# Side-chain substitutions in a nanobody against YoeB

The starting design is a nanobody that sits across the helices and N-terminal strand of the bacterial endoribonuclease YoeB. All structures and binding outcomes here are computed predictions, not measurements.

Target: MPKVLLSARAFNDFMYWAHNDRKILDKINALLNDIERNGVMNGIGKPERLKHEEGYSRRINDEHRMIYKMKGDVIAVKSCKGHYEDK

Starting nanobody: QVQLQESGGGLVQAGGSLRLSCAASGRTSGLYPMGWFRQAPGKEREFVAAVWLSDGITYYADSVKGRFTISRDNAKNTVFLQMNSLKPEDTAVYYCAGLEFRGRGGGGKINSYWGKGTQVTVSS

In silico complex, binder last:
Amino acid sequence: MPKVLLSARAFNDFMYWAHNDRKILDKINALLNDIERNGVMNGIGKPERLKHEEGYSRRINDEHRMIYKMKGDVIAVKSCKGHYEDK
Amino acid sequence: QVQLQESGGGLVQAGGSLRLSCAASGRTSGLYPMGWFRQAPGKEREFVAAVWLSDGITYYADSVKGRFTISRDNAKNTVFLQMNSLKPEDTAVYYCAGLEFRGRGGGGKINSYWGKGTQVTVSS
Repeated sequence: MPKVLLSARAFNDFMYWAHNDRKILDKINALLNDIERNGVMNGIGKPERLKHEEGYSRRINDEHRMIYKMKGDVIAVKSCKGHYEDK
Repeated sequence: QVQLQESGGGLVQAGGSLRLSCAASGRTSGLYPMGWFRQAPGKEREFVAAVWLSDGITYYADSVKGRFTISRDNAKNTVFLQMNSLKPEDTAVYYCAGLEFRGRGGGGKINSYWGKGTQVTVSS
């Protein structure tokens, strides 16, 4: 299991998914493991670099993205609910 | 399986203080962030504070920063929320929450836990 740090928004999103749709939480877990194994730009979930801030995105499904950055070997999750577009 | 039990809620006058406790019992190894959320009548549940259990890093919602302090008793798997300078808008049911990151061989699981809630009422 990779080292993970959650923002306040990310903690809230994780608890939302845990309560409302465990399959989404399972997908998020798979993305976290994939980032640890394959890095930020390779693997599942259509890896992308954010346009206007430091960080990356992975697709959870058509509606939701996981937004994160790396702090050394720690995955710092910013959010994981909603169709986020960093302007 | 983890159970979270809140205590310490009650009625207090504005400007007063309360200390909430959340005891975690059961299999608590890997219980990762623990924290507090609150829900006022007719509003969505909102984040209040969290502590990162391994490093003790803390986070606060802007609305409580400077007034609330989250702390942890490492020996007892208990998290505290010291609430000072309470305001009527702090009135809510306060819920303890936790996430557990468990895994082996690249197939970890994330488990979540909520307490049943404790009422905090701040009178003007």

Numbering is sequential along each chain. Nanobody Pro33, Phe37, Phe47, Ala50 and Leu99 surround target Phe11. In CDR3, Phe101 and Ile110 both reach target Met1 and Phe14, while Tyr32 and Trp52 meet the target's strand. Each mutant is made from, and compared with, the best design so far, called the reference.

## Gly98 to Arg and Ser112 to Ile

In CDR3, Gly98 grazes target Met15 and Ser112 rests against it. The mutant comes out behind in the prediction. It has no reliable pose, so neither substitution can be singled out.

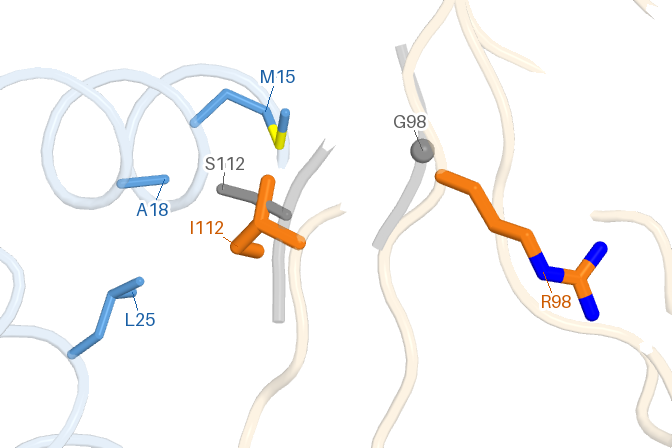
Ser112 to Ile and Gly98 to Arg near target Met15, Ala18 and Leu25, with old side chains gray, new ones orange and target residues blue. These views use one predicted model apiece and draw its polar contacts as dashes; the description keeps to bonds found in a majority of the models.

## Ser112 to Tyr

Ser112, whose only partner is target Met15, now changes alone. Predicted affinity increases greatly, and this becomes the reference.

The tyrosine covers target Met15, Ala18, Arg22 and Leu25 and hydrogen bonds to Arg22. The CDR3 backbone also gains hydrogen bonds to target Asn33, Glu36 and Arg37. The ring probably fills a helical surface that serine cannot span.

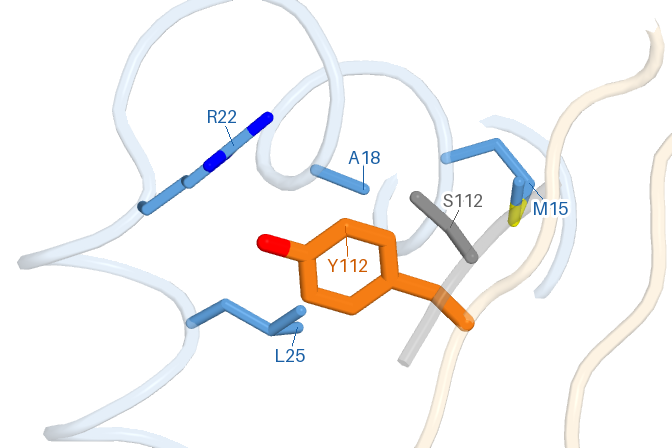
Ser112 to Tyr with target Met15, Ala18, Arg22 and Leu25.

## Tyr59 to Asn and Gly106 to Asp

CDR2's Tyr59 touches target Ala8, and the Gly106 backbone hydrogen bonds to target Glu36 and Arg37. The calculation disfavors the pair.

Asn59 still reaches Ala8, while Asp106 trades the backbone bonds for a salt bridge to Arg37. That may be a poor exchange, though losing the ring at 59 could also matter.

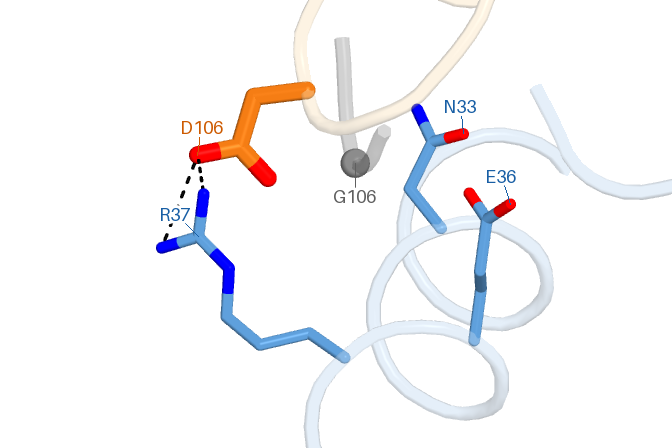
Gly106 to Asp with target Asn33, Glu36 and Arg37.

## Phe101 to Tyr and Gly108 to Ser

Phe101 lies against target Met1, Val4, Leu6 and Phe14, and the Gly108 backbone bonds to target Asn29 and Asn33. Predicted binding is weaker.

Tyr101 shifts to target Pro2, Lys3 and Val4, leaving Leu6 and Phe14. Ser108 gains bonds to target Glu36 but loses Asn29. The ring's new hydroxyl may suit the greasy site poorly, but the two effects cannot be separated.

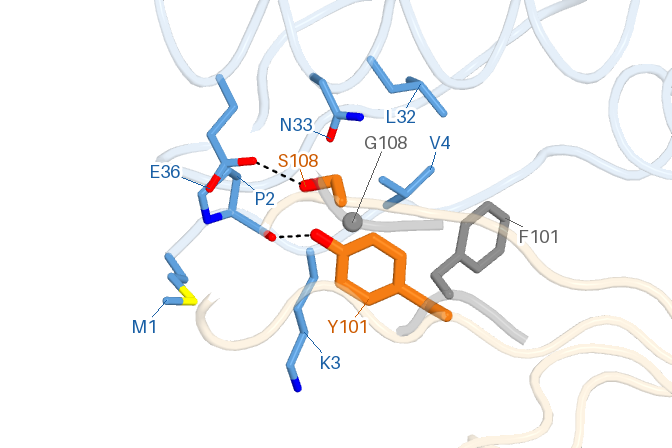
Phe101 to Tyr and Gly108 to Ser with target Met1 through Val4, Leu32, Asn33 and Glu36.

## Gly35 to Arg and Gly103 to Ala

Gly35 in CDR1 brushes target Phe11, and Gly103 pairs backbone to backbone with target Met1. This mutant is far inferior by the score, and its placement is uncertain. An arginine may simply not fit beside Phe11.

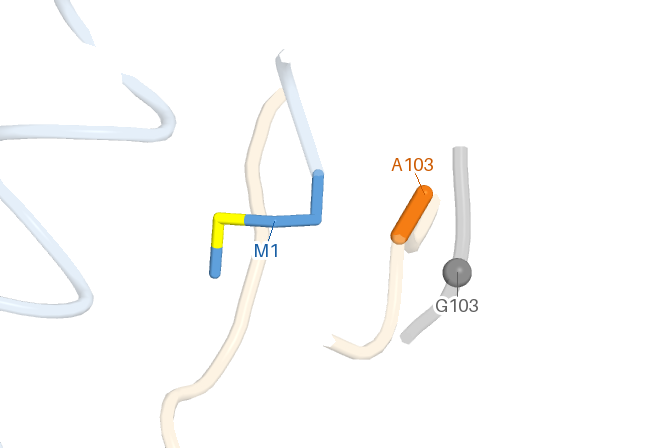
Gly103 to Ala near target Met1, laid onto the earlier design's pose.

## Tyr112 to Trp

Tyr112 spans target Met15, Ala18, Arg22 and Leu25, with a hydrogen bond to Arg22. With tryptophan, predicted affinity decreases.

The same packing partners remain, but the hydrogen bond goes, and nanobody Arg45 and Trp114 lose touch with target His19. The extra bulk seemingly covers nothing new and unsettles the nearby framework.

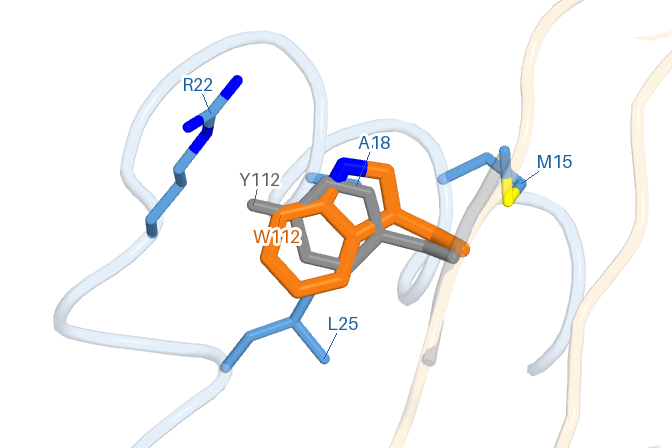
Tyr112 to Trp with target Met15, Ala18, Arg22 and Leu25.

## Met34 to Asp and Lys109 to Leu

Met34 is only marginally in contact with target Phe11, as is Lys109 with target Met1 and Asn29. The mutant falls far behind in the prediction, without a dependable pose. Met34 usually points into a nanobody's core, so a charge there could disturb the fold.

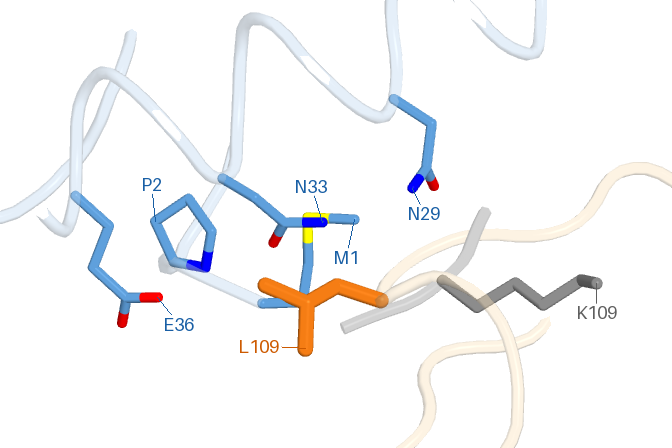
Lys109 to Leu near target Met1, Pro2, Asn29, Asn33 and Glu36, laid onto the earlier design's pose.

## Gly35 to Ile and Phe101 to Trp

Gly35 skims target Phe11, while Phe101 sits among target Met1, Val4, Leu6 and Phe14. The calculation strongly disfavors these substitutions and finds no convincing pose. Both add bulk, so crowding at either site is plausible.

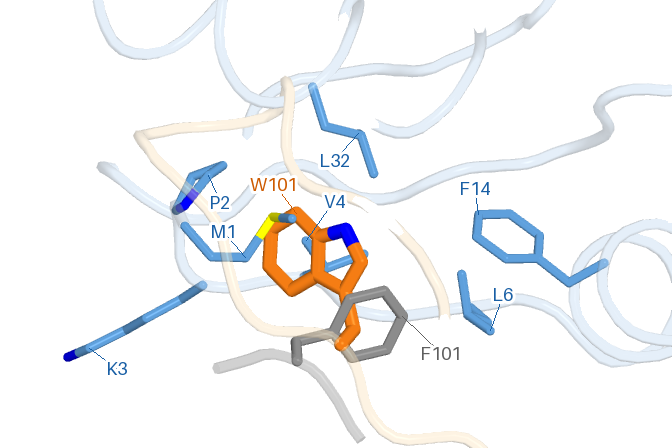
Phe101 to Trp near target Met1 through Val4, Leu6, Phe14 and Leu32, laid onto the earlier design's pose.

## Gly107 to Asp and Tyr112 to Ser

Gly107 lightly touches target Met1 and Asn33, and Tyr112 covers the target patch from Met15 to Leu25. Predicted binding is much weaker.

Asp107 finds no lasting partner, Ser112 keeps only Met15, and the backbone bonds from nanobody Gly103 and Gly106 disappear. Undoing the earlier gain at 112 probably explains much of this.

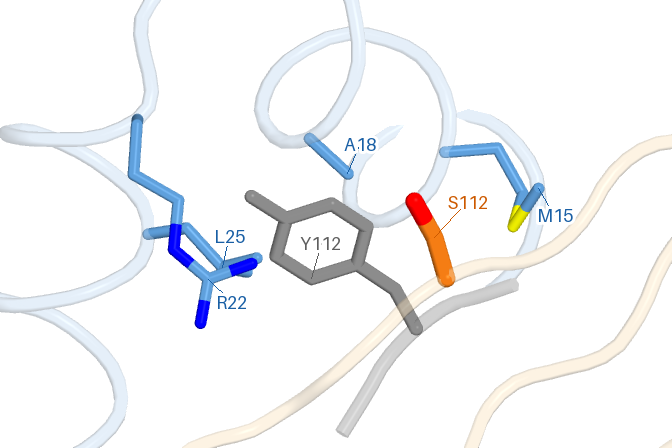
Tyr112 to Ser with target Met15, Ala18, Arg22 and Leu25.

## Leu99 to Glu and Gly106 to Asp

Leu99 nestles against target Phe11, Phe14 and Met15, and Gly106 bonds to target Glu36 and Arg37. Predicted affinity decreases sharply, and no trustworthy pose emerges. Burying a carboxylate among nonpolar residues is a likely cost, although Asp106 may contribute.

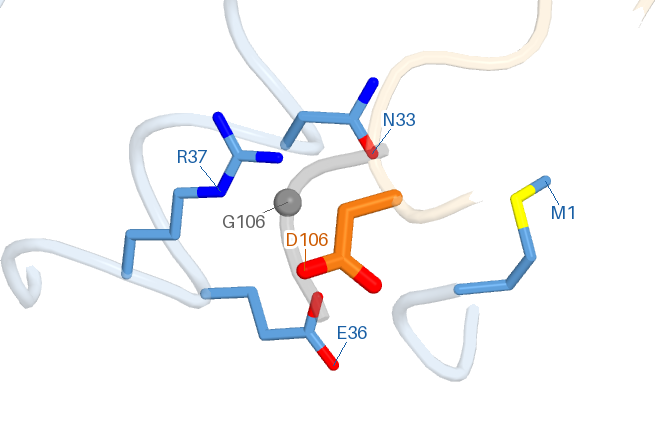
Gly106 to Asp near target Met1, Asn33, Glu36 and Arg37.

## Phe101 to Leu

The ring contacting target Met1, Val4, Leu6 and Phe14 gives way to a smaller aliphatic group. By the score, the result is far inferior.

Leu101 reaches only Leu6, and nanobody Gly103 and Gly106 lose their backbone bonds to the target. Hydrophobicity alone appears insufficient, and the ring may also brace the loop.

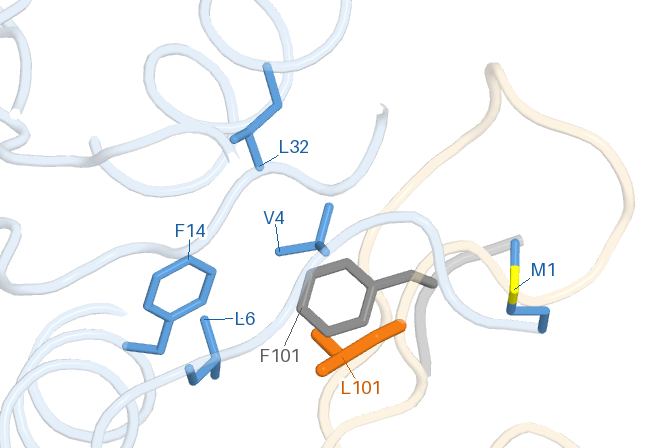
Phe101 to Leu with target Met1, Val4, Leu6, Phe14 and Leu32.

## Trp52 to Met and Leu99 to Tyr

Trp52 lies along target Leu6, Ser7 and Ala8, hydrogen bonding to the Leu6 backbone. Leu99 meets target Phe11, Phe14 and Met15. The pair comes out far behind in the prediction, with the pose unresolved. Methionine cannot supply the indole's hydrogen bond, and tyrosine may be too large at 99.

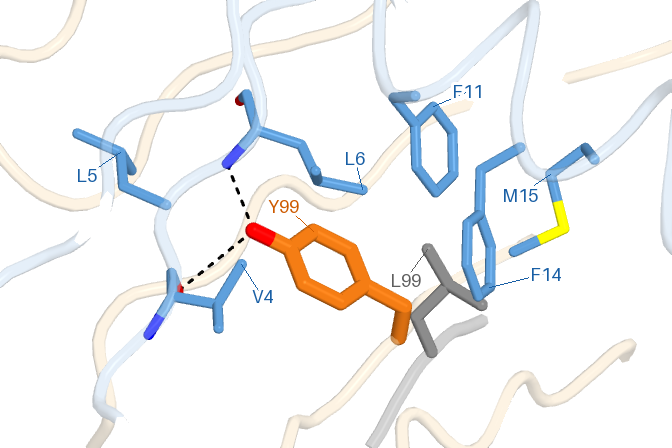
Leu99 to Tyr near target Val4, Leu5, Leu6, Phe11, Phe14 and Met15.

## Arg102 to Lys and Gly108 to Leu

Arg102 just reaches target Met1, and Gly108 holds target Asn29 and Asn33 through its backbone. The calculation strongly favors this mutant, and both substitutions enter the reference.

Leu108 keeps those bonds and adds packing against target Lys3 and Glu36, whereas Lys102 only grazes Lys3. The target's N-terminus changes partners: Met1 leaves nanobody Phe101 and Gly103, while Pro2 meets Leu31 and Tyr32. Leucine's added surface is the likelier cause, though it is not tested alone.

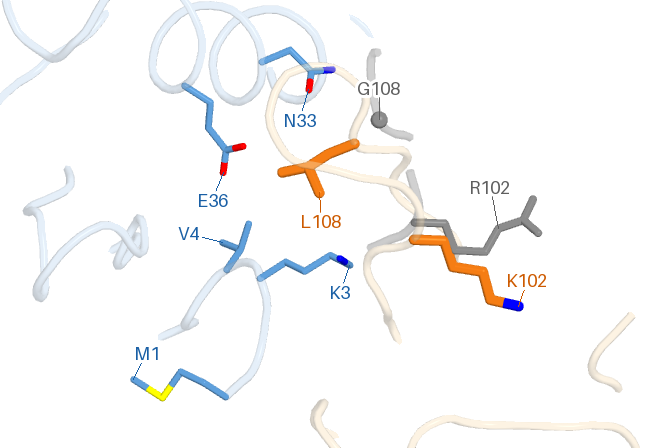
Gly108 to Leu and Arg102 to Lys with target Met1, Lys3, Val4, Asn33 and Glu36.

## Pro33 to Leu and Gly107 to Arg

Pro33 contacts target Leu6 and Phe11, and the Gly107 backbone now bonds to target Asn33. Predicted binding is stronger, so the pair is carried forward.

Leu33 keeps the same partners, perhaps fitting them more snugly. Arg107 lies on Asn33, although near the like charge of target Arg37. Target Pro2 moves from CDR1 to Leu108, and Met1 pairs with the Gly106 backbone. The contacts do not show which substitution is responsible.

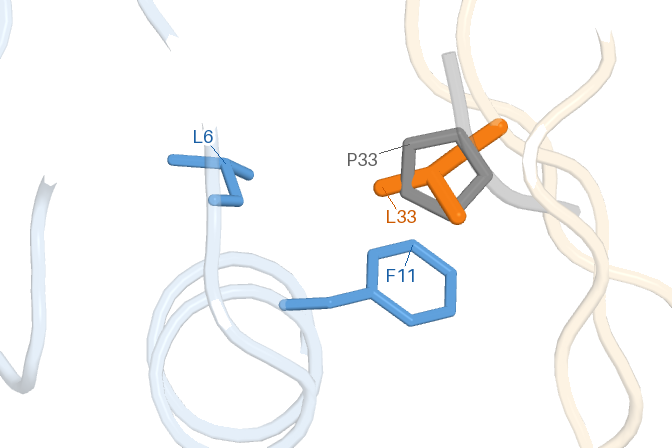
Pro33 to Leu with target Leu6 and Phe11.

## Leu99 to Met and Ile110 to Leu

Leu99 now touches target Leu6, Phe11 and Phe14, and Ile110 rests on target Phe14, Leu25 and Asn29. Predicted affinity decreases steeply.

Met99 swaps Leu6 for Met15. Leu110 keeps a backbone bond to Asn29 but stops packing against it, and Gly106 releases target Met1. These modest shifts hardly explain so large a drop, though exact shape may matter here.

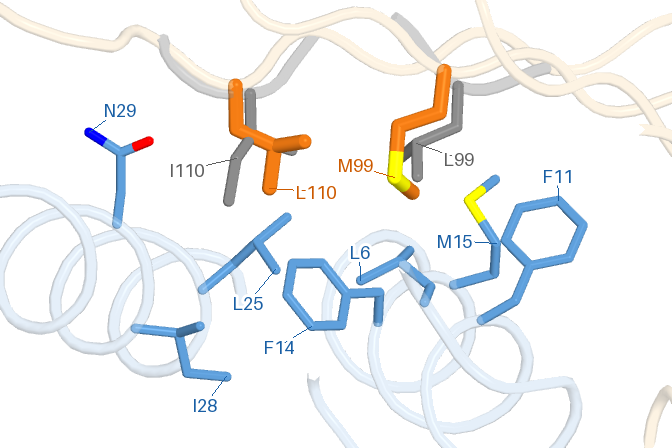
Ile110 to Leu and Leu99 to Met with target Leu6, Phe11, Phe14, Met15, Leu25, Ile28 and Asn29.

## Phe101 to Gly

This removes the side chain lying against target Val4, Leu6 and Phe14. The mutant is heavily disfavored by the calculation.

Gly101 makes no persistent contact, and nanobody Leu33 loses target Leu6. Ile110 picks up target Val4 and Leu32, apparently without making up for the missing ring.

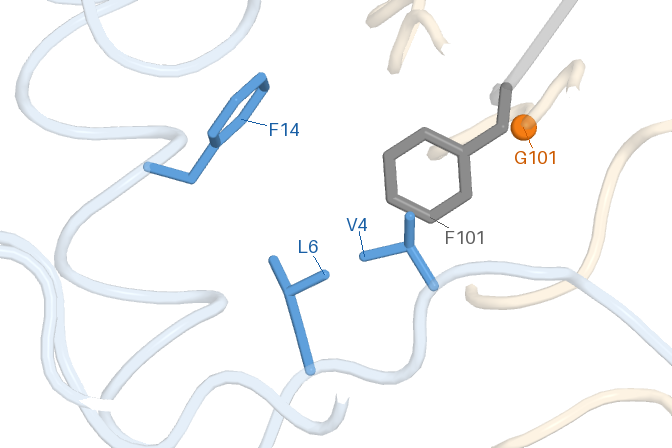
Phe101 to Gly with target Val4, Leu6 and Phe14.

## Phe101 to Met

A flexible chain replaces the ring between target Val4, Leu6 and Phe14. Predicted binding is far weaker.

Met101 retains Val4 and Leu6 but misses Phe14, and nanobody Ile110 loses target Leu25. Leucine and glycine also miss Phe14, which suggests that this aromatic contact matters.

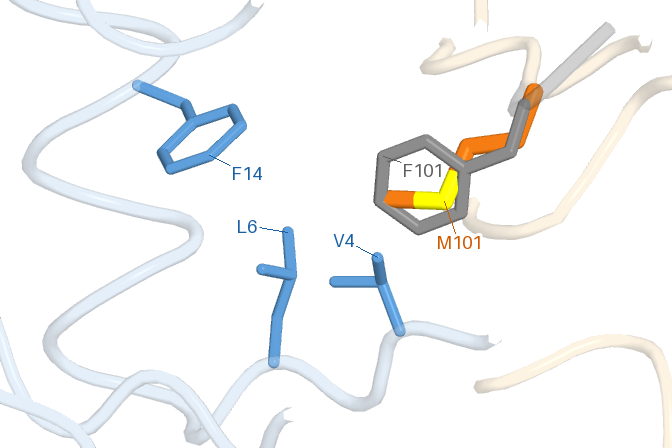
Phe101 to Met with target Val4, Leu6 and Phe14.

## Leu99 to Phe and Leu108 to Val

Leu99 sits against target Leu6, Phe11 and Phe14. Leu108 contacts target Met1, Pro2, Val4 and Leu32, with backbone bonds to Asn29 and Asn33. The mutant proves far inferior by the score and cannot be placed reliably. Phenylalanine may overfill its site, or valine may fall short.

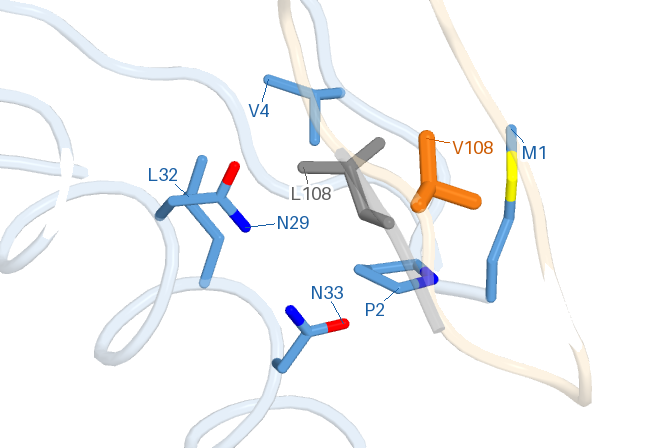
Leu108 to Val near target Met1, Pro2, Val4, Asn29, Leu32 and Asn33, laid onto the earlier design's pose.

## The resulting design and what YoeB wants

The best design carries Leu33, Lys102, Arg107, Leu108 and Tyr112. It comes out far ahead of the start in the prediction, with a confidently modelled interface.

Final nanobody: QVQLQESGGGLVQAGGSLRLSCAASGRTSGLYLMGWFRQAPGKEREFVAAVWLSDGITYYADSVKGRFTISRDNAKNTVFLQMNSLKPEDTAVYYCAGLEFKGRGGRLKINYYWGKGTQVTVSS

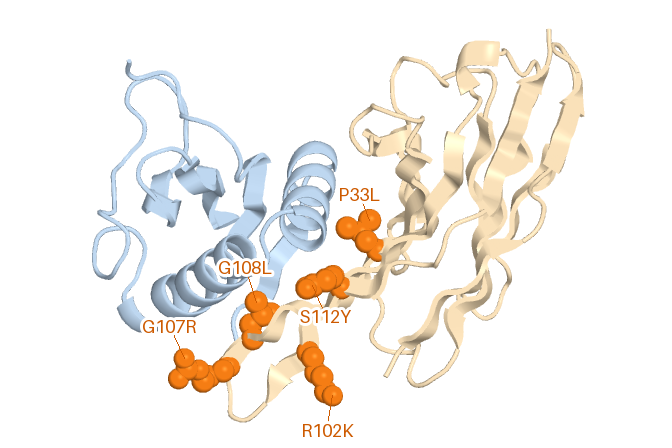
The final complex, with the target pale blue, the nanobody pale orange and side chains that differ from the start as orange spheres.

The predictions favor close nonpolar packing around target Leu6, Phe11, Phe14 and Met15, supplied by nanobody Leu33, Phe37, Phe47, Leu99, Phe101 and Ile110. Tyr32 and Trp52 add hydrogen bonds to the target's Leu6 backbone.

The clearest preferences are phenylalanine at 101, reaching target Phe14, and tyrosine at 112, covering target Met15, Ala18, Arg22 and Leu25. The final model lacks the tyrosine's bond to Arg22, so fit may matter more than that bond. Leucine at 108 appears useful for holding the target's N-terminus while its backbone bonds to Asn29 and Asn33.

The calculations argue against shrinking 101 or enlarging 112 to tryptophan. On the less certain evidence of paired substitutions, they also discourage replacing Leu99, adding bulk at Gly35, and placing acidic side chains at 34, 106 or 107.